# Fitting a helical minibinder to the loops of a Blastococcus protein

A site made of loops offers a binder aromatic rings, prolines, acidic side chains and exposed backbone side by side. The chemical problem is to cover the oily parts without leaving the polar groups short of partners. Here the target was a polyketide cyclase/dehydrase/lipid transport protein from Blastococcus colisei, possibly a single domain of it, and the binder had 69 residues.

Target sequence: MAAEETVRCTNAAGFSVAHPADWSVNRGDVLPGCSWFAAEPFTVPEASDVRLADITLSVQPGTDLFARWPDEIARSTVEVGGRPALRVEQVTGPGFYPEGTPITTYVVDLGPARDGDEVLVADTVGLPGSDHDRNVEVLDAMMASLALDGAGRV

Starting binder: SFMIDKILFMIRHLHSFLMENGSPKIQKKAKKIMDIVENNDLSEDELLEYLIKQEKVYKEWEEEVERAQ

Modelled complex:
């Protein structure tokens, strides 16, 4: 059928991904470019962590992210960009998100960096009004396309 | 707008959580914010900026409530 065209973007943290060509991607003025992705236009607010995008990618210090996640209903071990990774599914309890909110998260072991191990965390949160099934399909395809350029890693 | 709708949904959700679980001090402050959210003359851009700021405050209160449990 009409497969979505994709384009690649590169994040200064040392990864690139392919995303749907008609999706919006943040420019690098507040967050590194290639961090936030949405089917609709959006802005990245300065000094805010408001979720205005459908899919977010960030590099974080390696921690116990591979430990059991709150409200986890499934996990699988996968390979992303040639690296060990975890794909986690959650359905939230009462709290920050409305109860019953599905979340799909990839955690990619990037290995050592200058200040210790790092992970890539990529997720989509199925808030009402979002097309969660579609966003998960896009996230899966983005992770399948992920490339690590090796810059800034050991 | 799409962004305003997303933030309003989250603020209303967090507001309900705080009215059930927050301290009286938090609840009083949240009610003042919600009054402005529901009754304002702000332009769309002004409202978006305001909502972004208040959603962060609501997130911090939710975290505070969970730490106190």
């Amino acid at each position: 059928m009409a497969a979505e065209e994709t384009v690649r973007c590169t994040n200064a943290a040392g990864f690139s991904v392919a995303h749907p060509a008609d999706w919006s991607v943040n420019r690098g003025d507040v967050l590194p470019g290639c961090s936030w992705f949405a089917a609709e236009p959006f802005t990245v607010p300065e000094a805010s962590d408001v979720r205005l995008a459908d899919i977010t990618l960030s590099v974080q210090p390696g921690t116990d992210l591979f430990a059991r996640w709150p409200d986890e209903i499934a996990r699988s071990t996968v390979e992303v960009g040639g690296r060990p990774a975890l794909r986690v599914e959650q359905v939230t309890g009462p709290g920050f998100y409305p109860e019953g909110t599905p979340i799909t998260t990839y955690v990619v072991d990037l290995g050592p960096a200058r200040d210790g191990d790092e992970v890539l965390v990529a997720d989509t949160v199925g808030l009402p009004g979002s097309d969660h099934d579609r966003n998960v399909e896009v996230l899966d395809a983005m992770m399948a396309s992920l490339a690590l350029d090796g810059a800034g890693r050991v | 707008s799409f962004m305003i709708d997303k933030i309003l949904f989250m603020i209303r959700h967090l507001h309900s959580f705080l009215m059930e679980n927050g301290s009286p001090k938090i609840q009083k402050k949240a009610k003042k914010i919600m009054d402005i959210v529901e009754n304002n003359d702000l332009s769309e851009d002004e409202l978006l900026e305001y909502l972004i700021k208040q959603e962060k405050v609501y997130k911090e209160w939710e975290e505070e409530v969970e730490r106190a449990q």

All structures were computed, and every verdict on binding was a prediction drawn from a modeled score for the interface, with nothing measured. A script chose the replacements, applying each set to the running best.

## Helix 3 and the target's Val50 and Phe96

The first candidate, E62R, replaced a binder glutamate that lay against the target's Phe96 and hydrogen-bonded to its backbone. It scored below the starting design, and the model could not place it reliably. Glutamate probably accepted a bond from a backbone NH, which arginine's side chain cannot do.

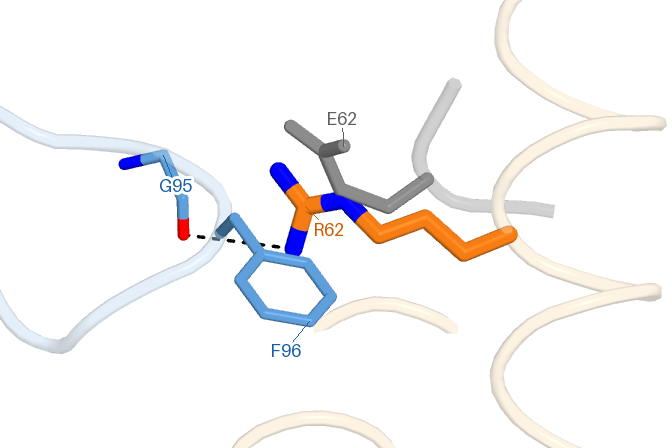
E62R beside target Gly95 and Phe96, with the old side chain gray, the new one orange and target residues blue. Each close-up shows one of several predicted models, with close polar atoms joined by dashes; only those that persist from model to model count as bonds in the text.

E62K put lysine at that same contact with Phe96. This candidate was also less likely to bind, by the model, and its placement was uncertain. Lysine likewise lacks an acceptor, which fitted the same explanation.

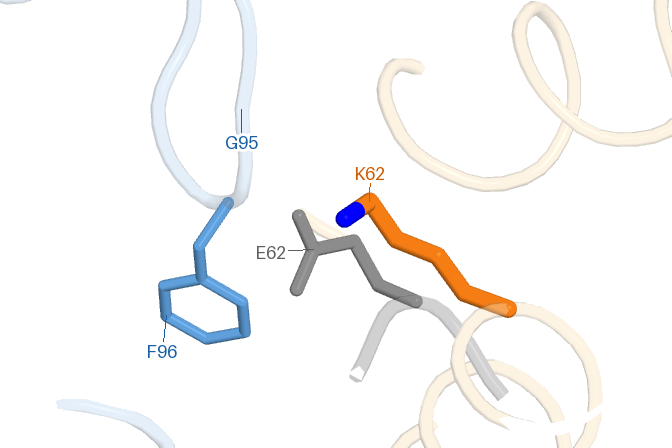
E62K near target Gly95 and Phe96.

In E55K/K56I, the binder gave up Glu55, which rested on target Val50, and Lys56, which grazed target Ala47. The pair was inferior by the score. Without a dependable pose, neither replacement could be singled out.

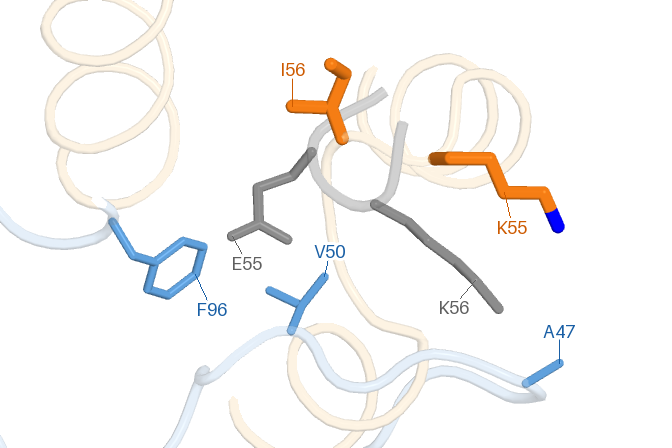
E55K/K56I laid onto the earlier pose, with target Ala47, Val50 and Phe96.

## Where helices 1 and 3 meet the loops

M10W/I52L/K59H/E66H altered both helices. Binder Met10 had nestled against target Phe96, Tyr97 and Leu127, and binder Ile52 against target Pro45 and Val50. Binder Lys59 had touched Phe96 and held target Asp49 by a salt bridge and a backbone hydrogen bond, while binder Glu66 only brushed target Gly95. The candidate scored below the running best and found no reliable pose. A mostly neutral histidine may have weakened the Asp49 pairing, though the four effects were inseparable.

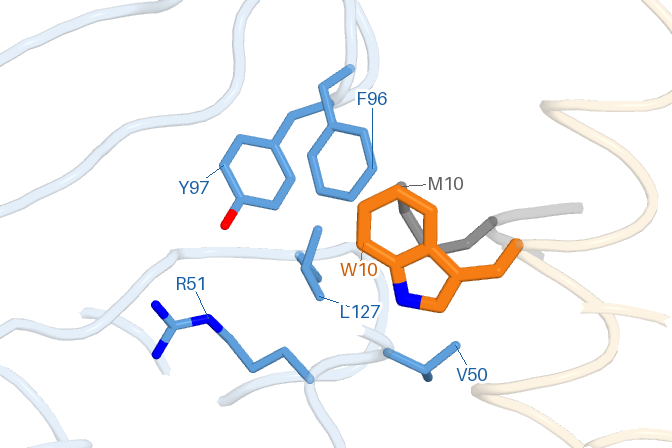
M10W among target Val50, Arg51, Phe96, Tyr97 and Leu127.

M3Y/K6R changed binder Met3, which lay on target Phe42, and binder Lys6, the salt-bridge partner of target Asp54. By the model, binding became less likely, and the arrangement was unresolved. Since arginine kept the charge, the larger side chains were a plausible cause.

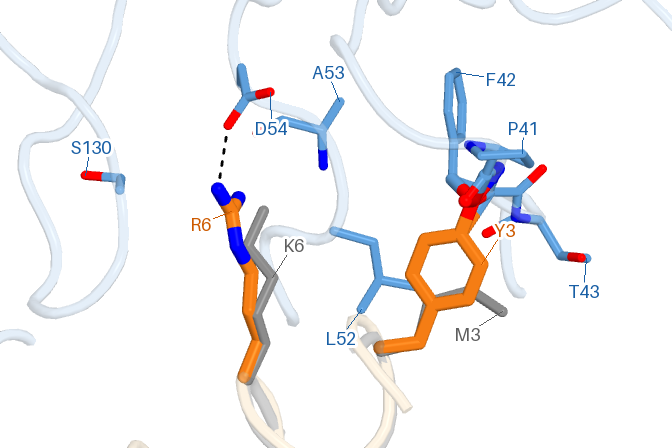
M3Y/K6R with nearby target residues, including Phe42, Leu52 and Asp54.

F9L removed the binder ring that covered target Pro98 and Pro128. The candidate scored about level with the running best, so the starting design stayed. Leucine reached the target's Leu127 and Pro128, suggesting that a smaller hydrophobic group sufficed.

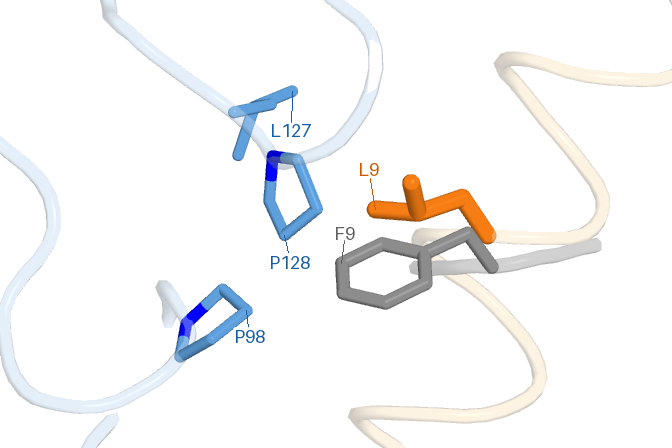
F9L beside target Pro98, Leu127 and Pro128.

The next candidate was F2S/F9L/E55L/E66A. The binder's Phe2 had leaned on target Glu40, its Phe9 on the two prolines and its Glu55 on Val50, with its Glu66 just reaching Gly95. This combination was superior by the score and became the running best. Ser2 scarcely met Glu40, Ala66 had no lasting contact, Leu9 covered both prolines, and Leu55 sat on Val50. Matching leucine to valine may have helped, but this comparison alone could not show it.

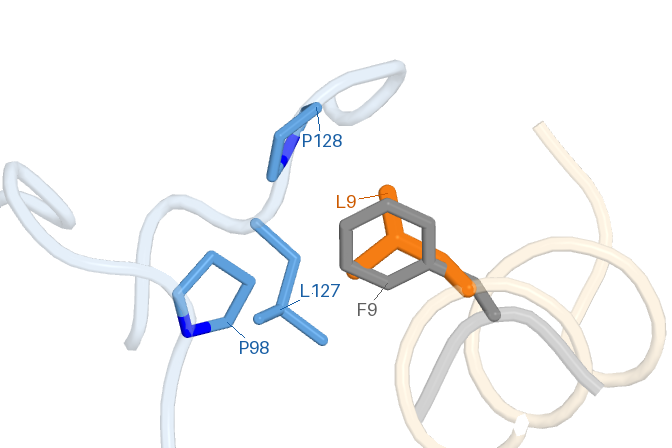
F9L with target Pro98, Leu127 and Pro128.

L55E then returned the binder leucine on target Val50 to glutamate. The candidate scored below the running best. Glu55 still touched Val50, while binder Leu9 lost target Pro98. In this background leucine was preferred, perhaps because a carboxylate beside valine paid for shedding water without gaining a polar partner.

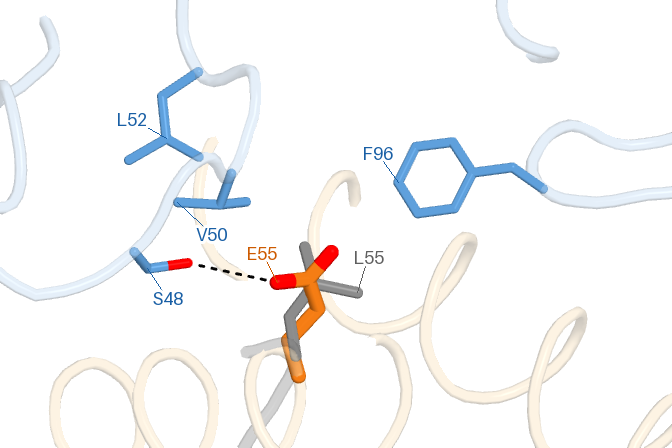
L55E near target Ser48, Val50, Leu52 and Phe96.

## Helix 1 and the patch around the target's Tyr97

M10F/I52L replaced binder Met10, still against target Phe96, Tyr97 and Leu127, and binder Ile52, now touching only target Pro45. It was less likely to bind, by the model, which settled on no clear pose. Both positions stayed hydrophobic, so shape may have been the difficulty.

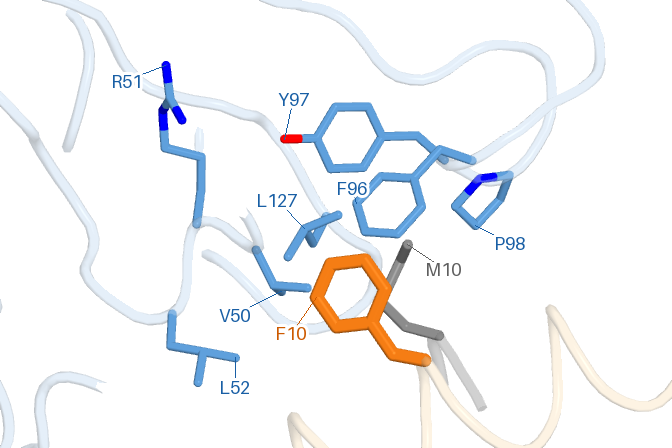
M10F among target residues including Phe96, Tyr97 and Leu127.

K6F/M10Y/L14Y/K56I brought in three aromatic rings. Binder Lys6 had paired with target Asp54, bonded to the backbone of target Leu52 and touched Leu127. The binder's Met10 had occupied its hydrophobic patch, its Leu14 had lain on Phe96, and its Lys56 had skimmed Ala47. The candidate scored far below the running best and could not be positioned with confidence. Crowding and the removal of lysine's polar bonds were both plausible causes.

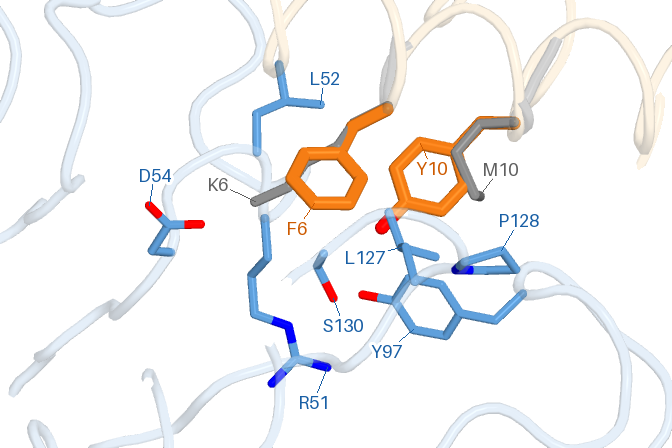
M10Y/K6F laid onto the earlier pose, with target residues including Asp54, Tyr97 and Leu127.

S2P/M10F combined a replacement at binder Ser2, hardly in contact with target Glu40, with another at binder Met10 beside Phe96, Tyr97 and Leu127. The result was inferior by the score, with an uncertain pose. A rigid ring may have fitted less readily than flexible methionine, although proline's effect was not separated.

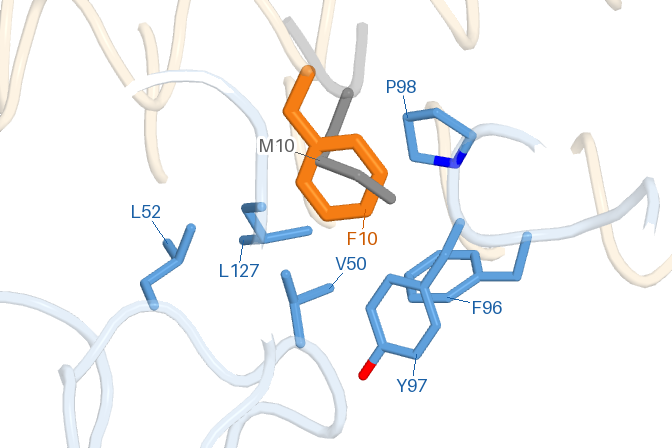
M10F with surrounding target residues, including Val50, Phe96 and Tyr97.

K6D/M10S/L14F/L55K altered four binder contacts: Lys6 with target Asp54, Leu52 and Leu127, Met10 with its patch, Leu14 with Phe96, and Leu55 with Val50. Binding was far less likely, by the model, and no trustworthy pose emerged. Aspartate would be expected to repel Asp54, and serine to leave much of the patch uncovered.

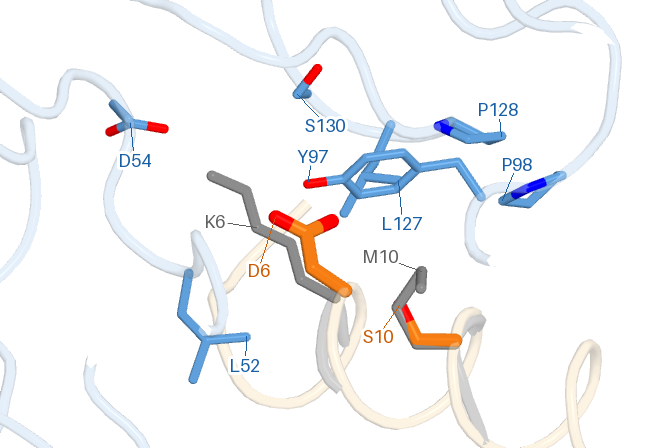
M10S/K6D laid onto the earlier pose, with target residues including Asp54, Tyr97 and Leu127.

## Helix 3 and the target's Pro45 loop

K32E/I52S changed binder Lys32, on helix 2 with no persistent target contact, and binder Ile52, on target Pro45. The candidate scored far above the running best and took its place. Glu32 remained off the interface, and Ser52 still touched Pro45. Binder Glu49 now met target Pro45 and Glu46, bonding to the latter's backbone, while binder Lys59 lost its salt bridge to target Asp49. The smaller serine may have let the helix approach this loop, but K32E was never tested separately.

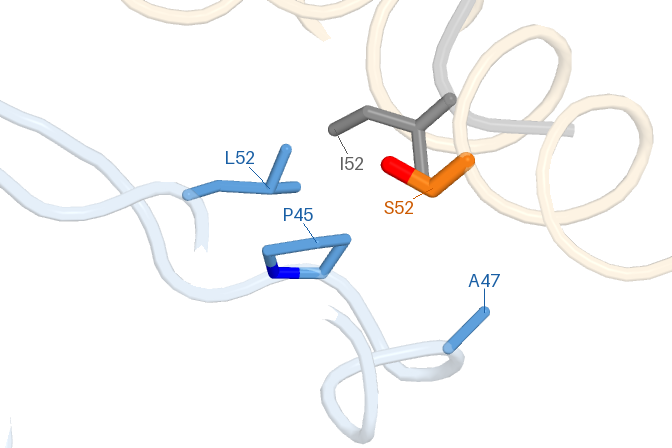
I52S beside target Pro45, Ala47 and Leu52.

L9F/K31Q/S52L/K56G followed. The binder's Leu9 had covered target Pro98 and Pro128, its Lys31 had no regular partner, its Ser52 touched Pro45, and its Lys56 now formed a salt bridge with target Asp49. This set was far inferior by the score. Phe9 kept both prolines, Gln31 stayed clear, and binder Leu52 added target Val44. However, Gly56 lost Asp49, and the binder's Met3, Leu48 and Glu49 left the target's Trp36, Thr43 and Pro45, respectively. The missing salt bridge, glycine's weak helix preference and renewed bulk at position 52 could all have contributed.

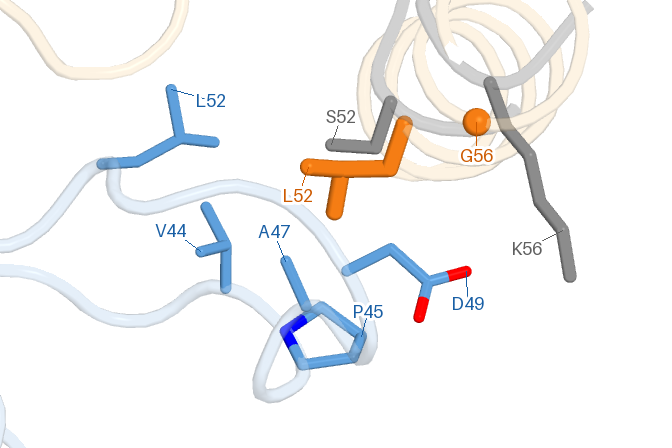
S52L/K56G near target Val44, Pro45, Ala47, Asp49 and Leu52.

## Around the target's Phe96 and Asp49

L14E was a single replacement of the binder leucine lying on target Phe96. It scored far below the running best. Glutamate kept the contact, so the likely cost was pressing a charge against a nonpolar ring.

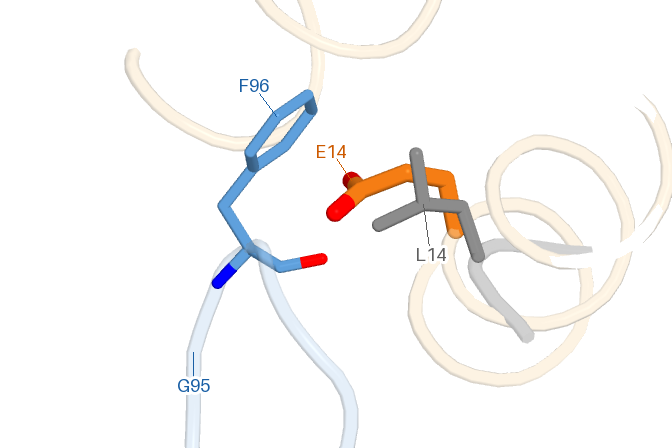
L14E next to target Gly95 and Phe96.

I7M/M10W/D45N/K56E involved binder Ile7 on target Leu52, binder Met10 on its patch, binder Asp45 away from the interface, and binder Lys56 paired with target Asp49. The candidate was much less likely to bind, by the model. Met7 retained its partner and Asn45 gained none. Trp10 added the target's Val50 and Leu52 and a bond to the Phe96 backbone, but Glu56 put negative charge beside Asp49. That repulsion, or contacts lost elsewhere, may have outweighed tryptophan's wider reach.

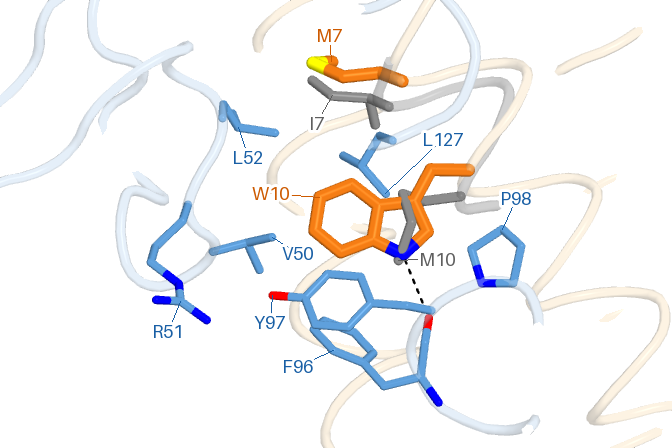
M10W/I7M with target residues including Leu52, Phe96 and Tyr97.

L55E was applied to a binder leucine now touching both target Val50 and Phe96. The candidate was superior by the score and became the running best. The pose shifted, and Glu55 kept both contacts while hydrogen-bonding to target Ser48 and the backbone of target Asp49, despite the nearby like charge. Binder Phe17 gained target Pro94 and Gly95, and binder Met10 traded Phe96 for Val50. Glutamate's new polar partners probably explained why a previously unfavorable replacement helped in this background.

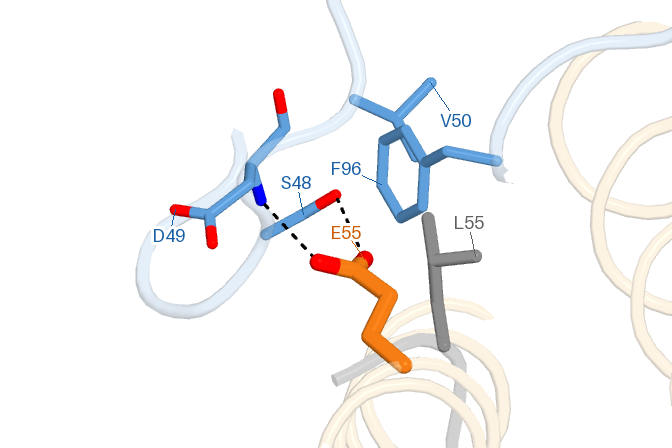
L55E with the old binder laid onto the new pose, beside target Ser48, Asp49, Val50 and Phe96.

## What the target asks of a binder

That last candidate was the overall best. It carried F2S/F9L/K32E/I52S/E66A, with glutamate restored at position 55, and scored far above the start with a confidently predicted interface.

Final binder: SSMIDKILLMIRHLHSFLMENGSPKIQKKAKEIMDIVENNDLSEDELLEYLSKQEKVYKEWEEEVARAQ

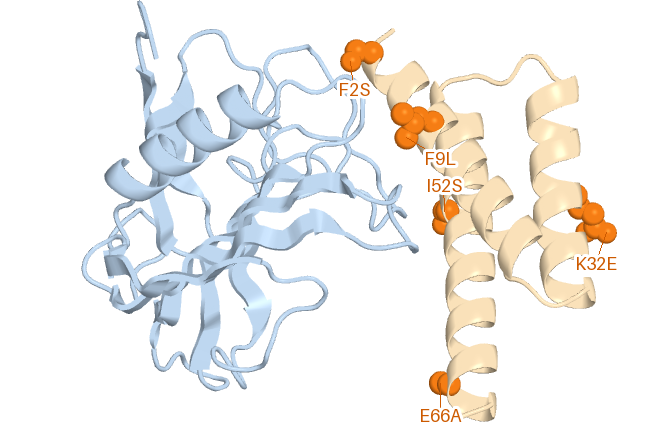
The final complex, with the target pale blue, the binder pale orange and side chains differing from the start as orange spheres.

On helix 1, the predictions favored a hydrophobic face. The binder's Met3 and Ile7 covered target Leu52, its Leu9 met Pro128, its Met10 lay on Val50, Tyr97 and Leu127, and its Leu14 and Phe17 covered Phe96 and Pro94, respectively. Two polar anchors stayed throughout: binder Lys6 paired with target Asp54, and binder His13 bonded to the target backbone from Gly95 to Tyr97.

On helix 3, the favored design placed binder Leu48 on target Pro45, binder Leu51 on target Val50 and Leu52, and binder Tyr58 on target Phe96. Binder Lys59 again paired with target Asp49. A small residue at binder position 52 appeared suitable, and glutamate at 55 was preferred once it could reach target Ser48 and the adjoining backbone.

The predictions argued against glutamate at binder position 14 and, in the starting background, positive charge at 62. Replacing the binder's Lys6, Met10 or Lys56 also accompanied lower scores every time, though always alongside other replacements.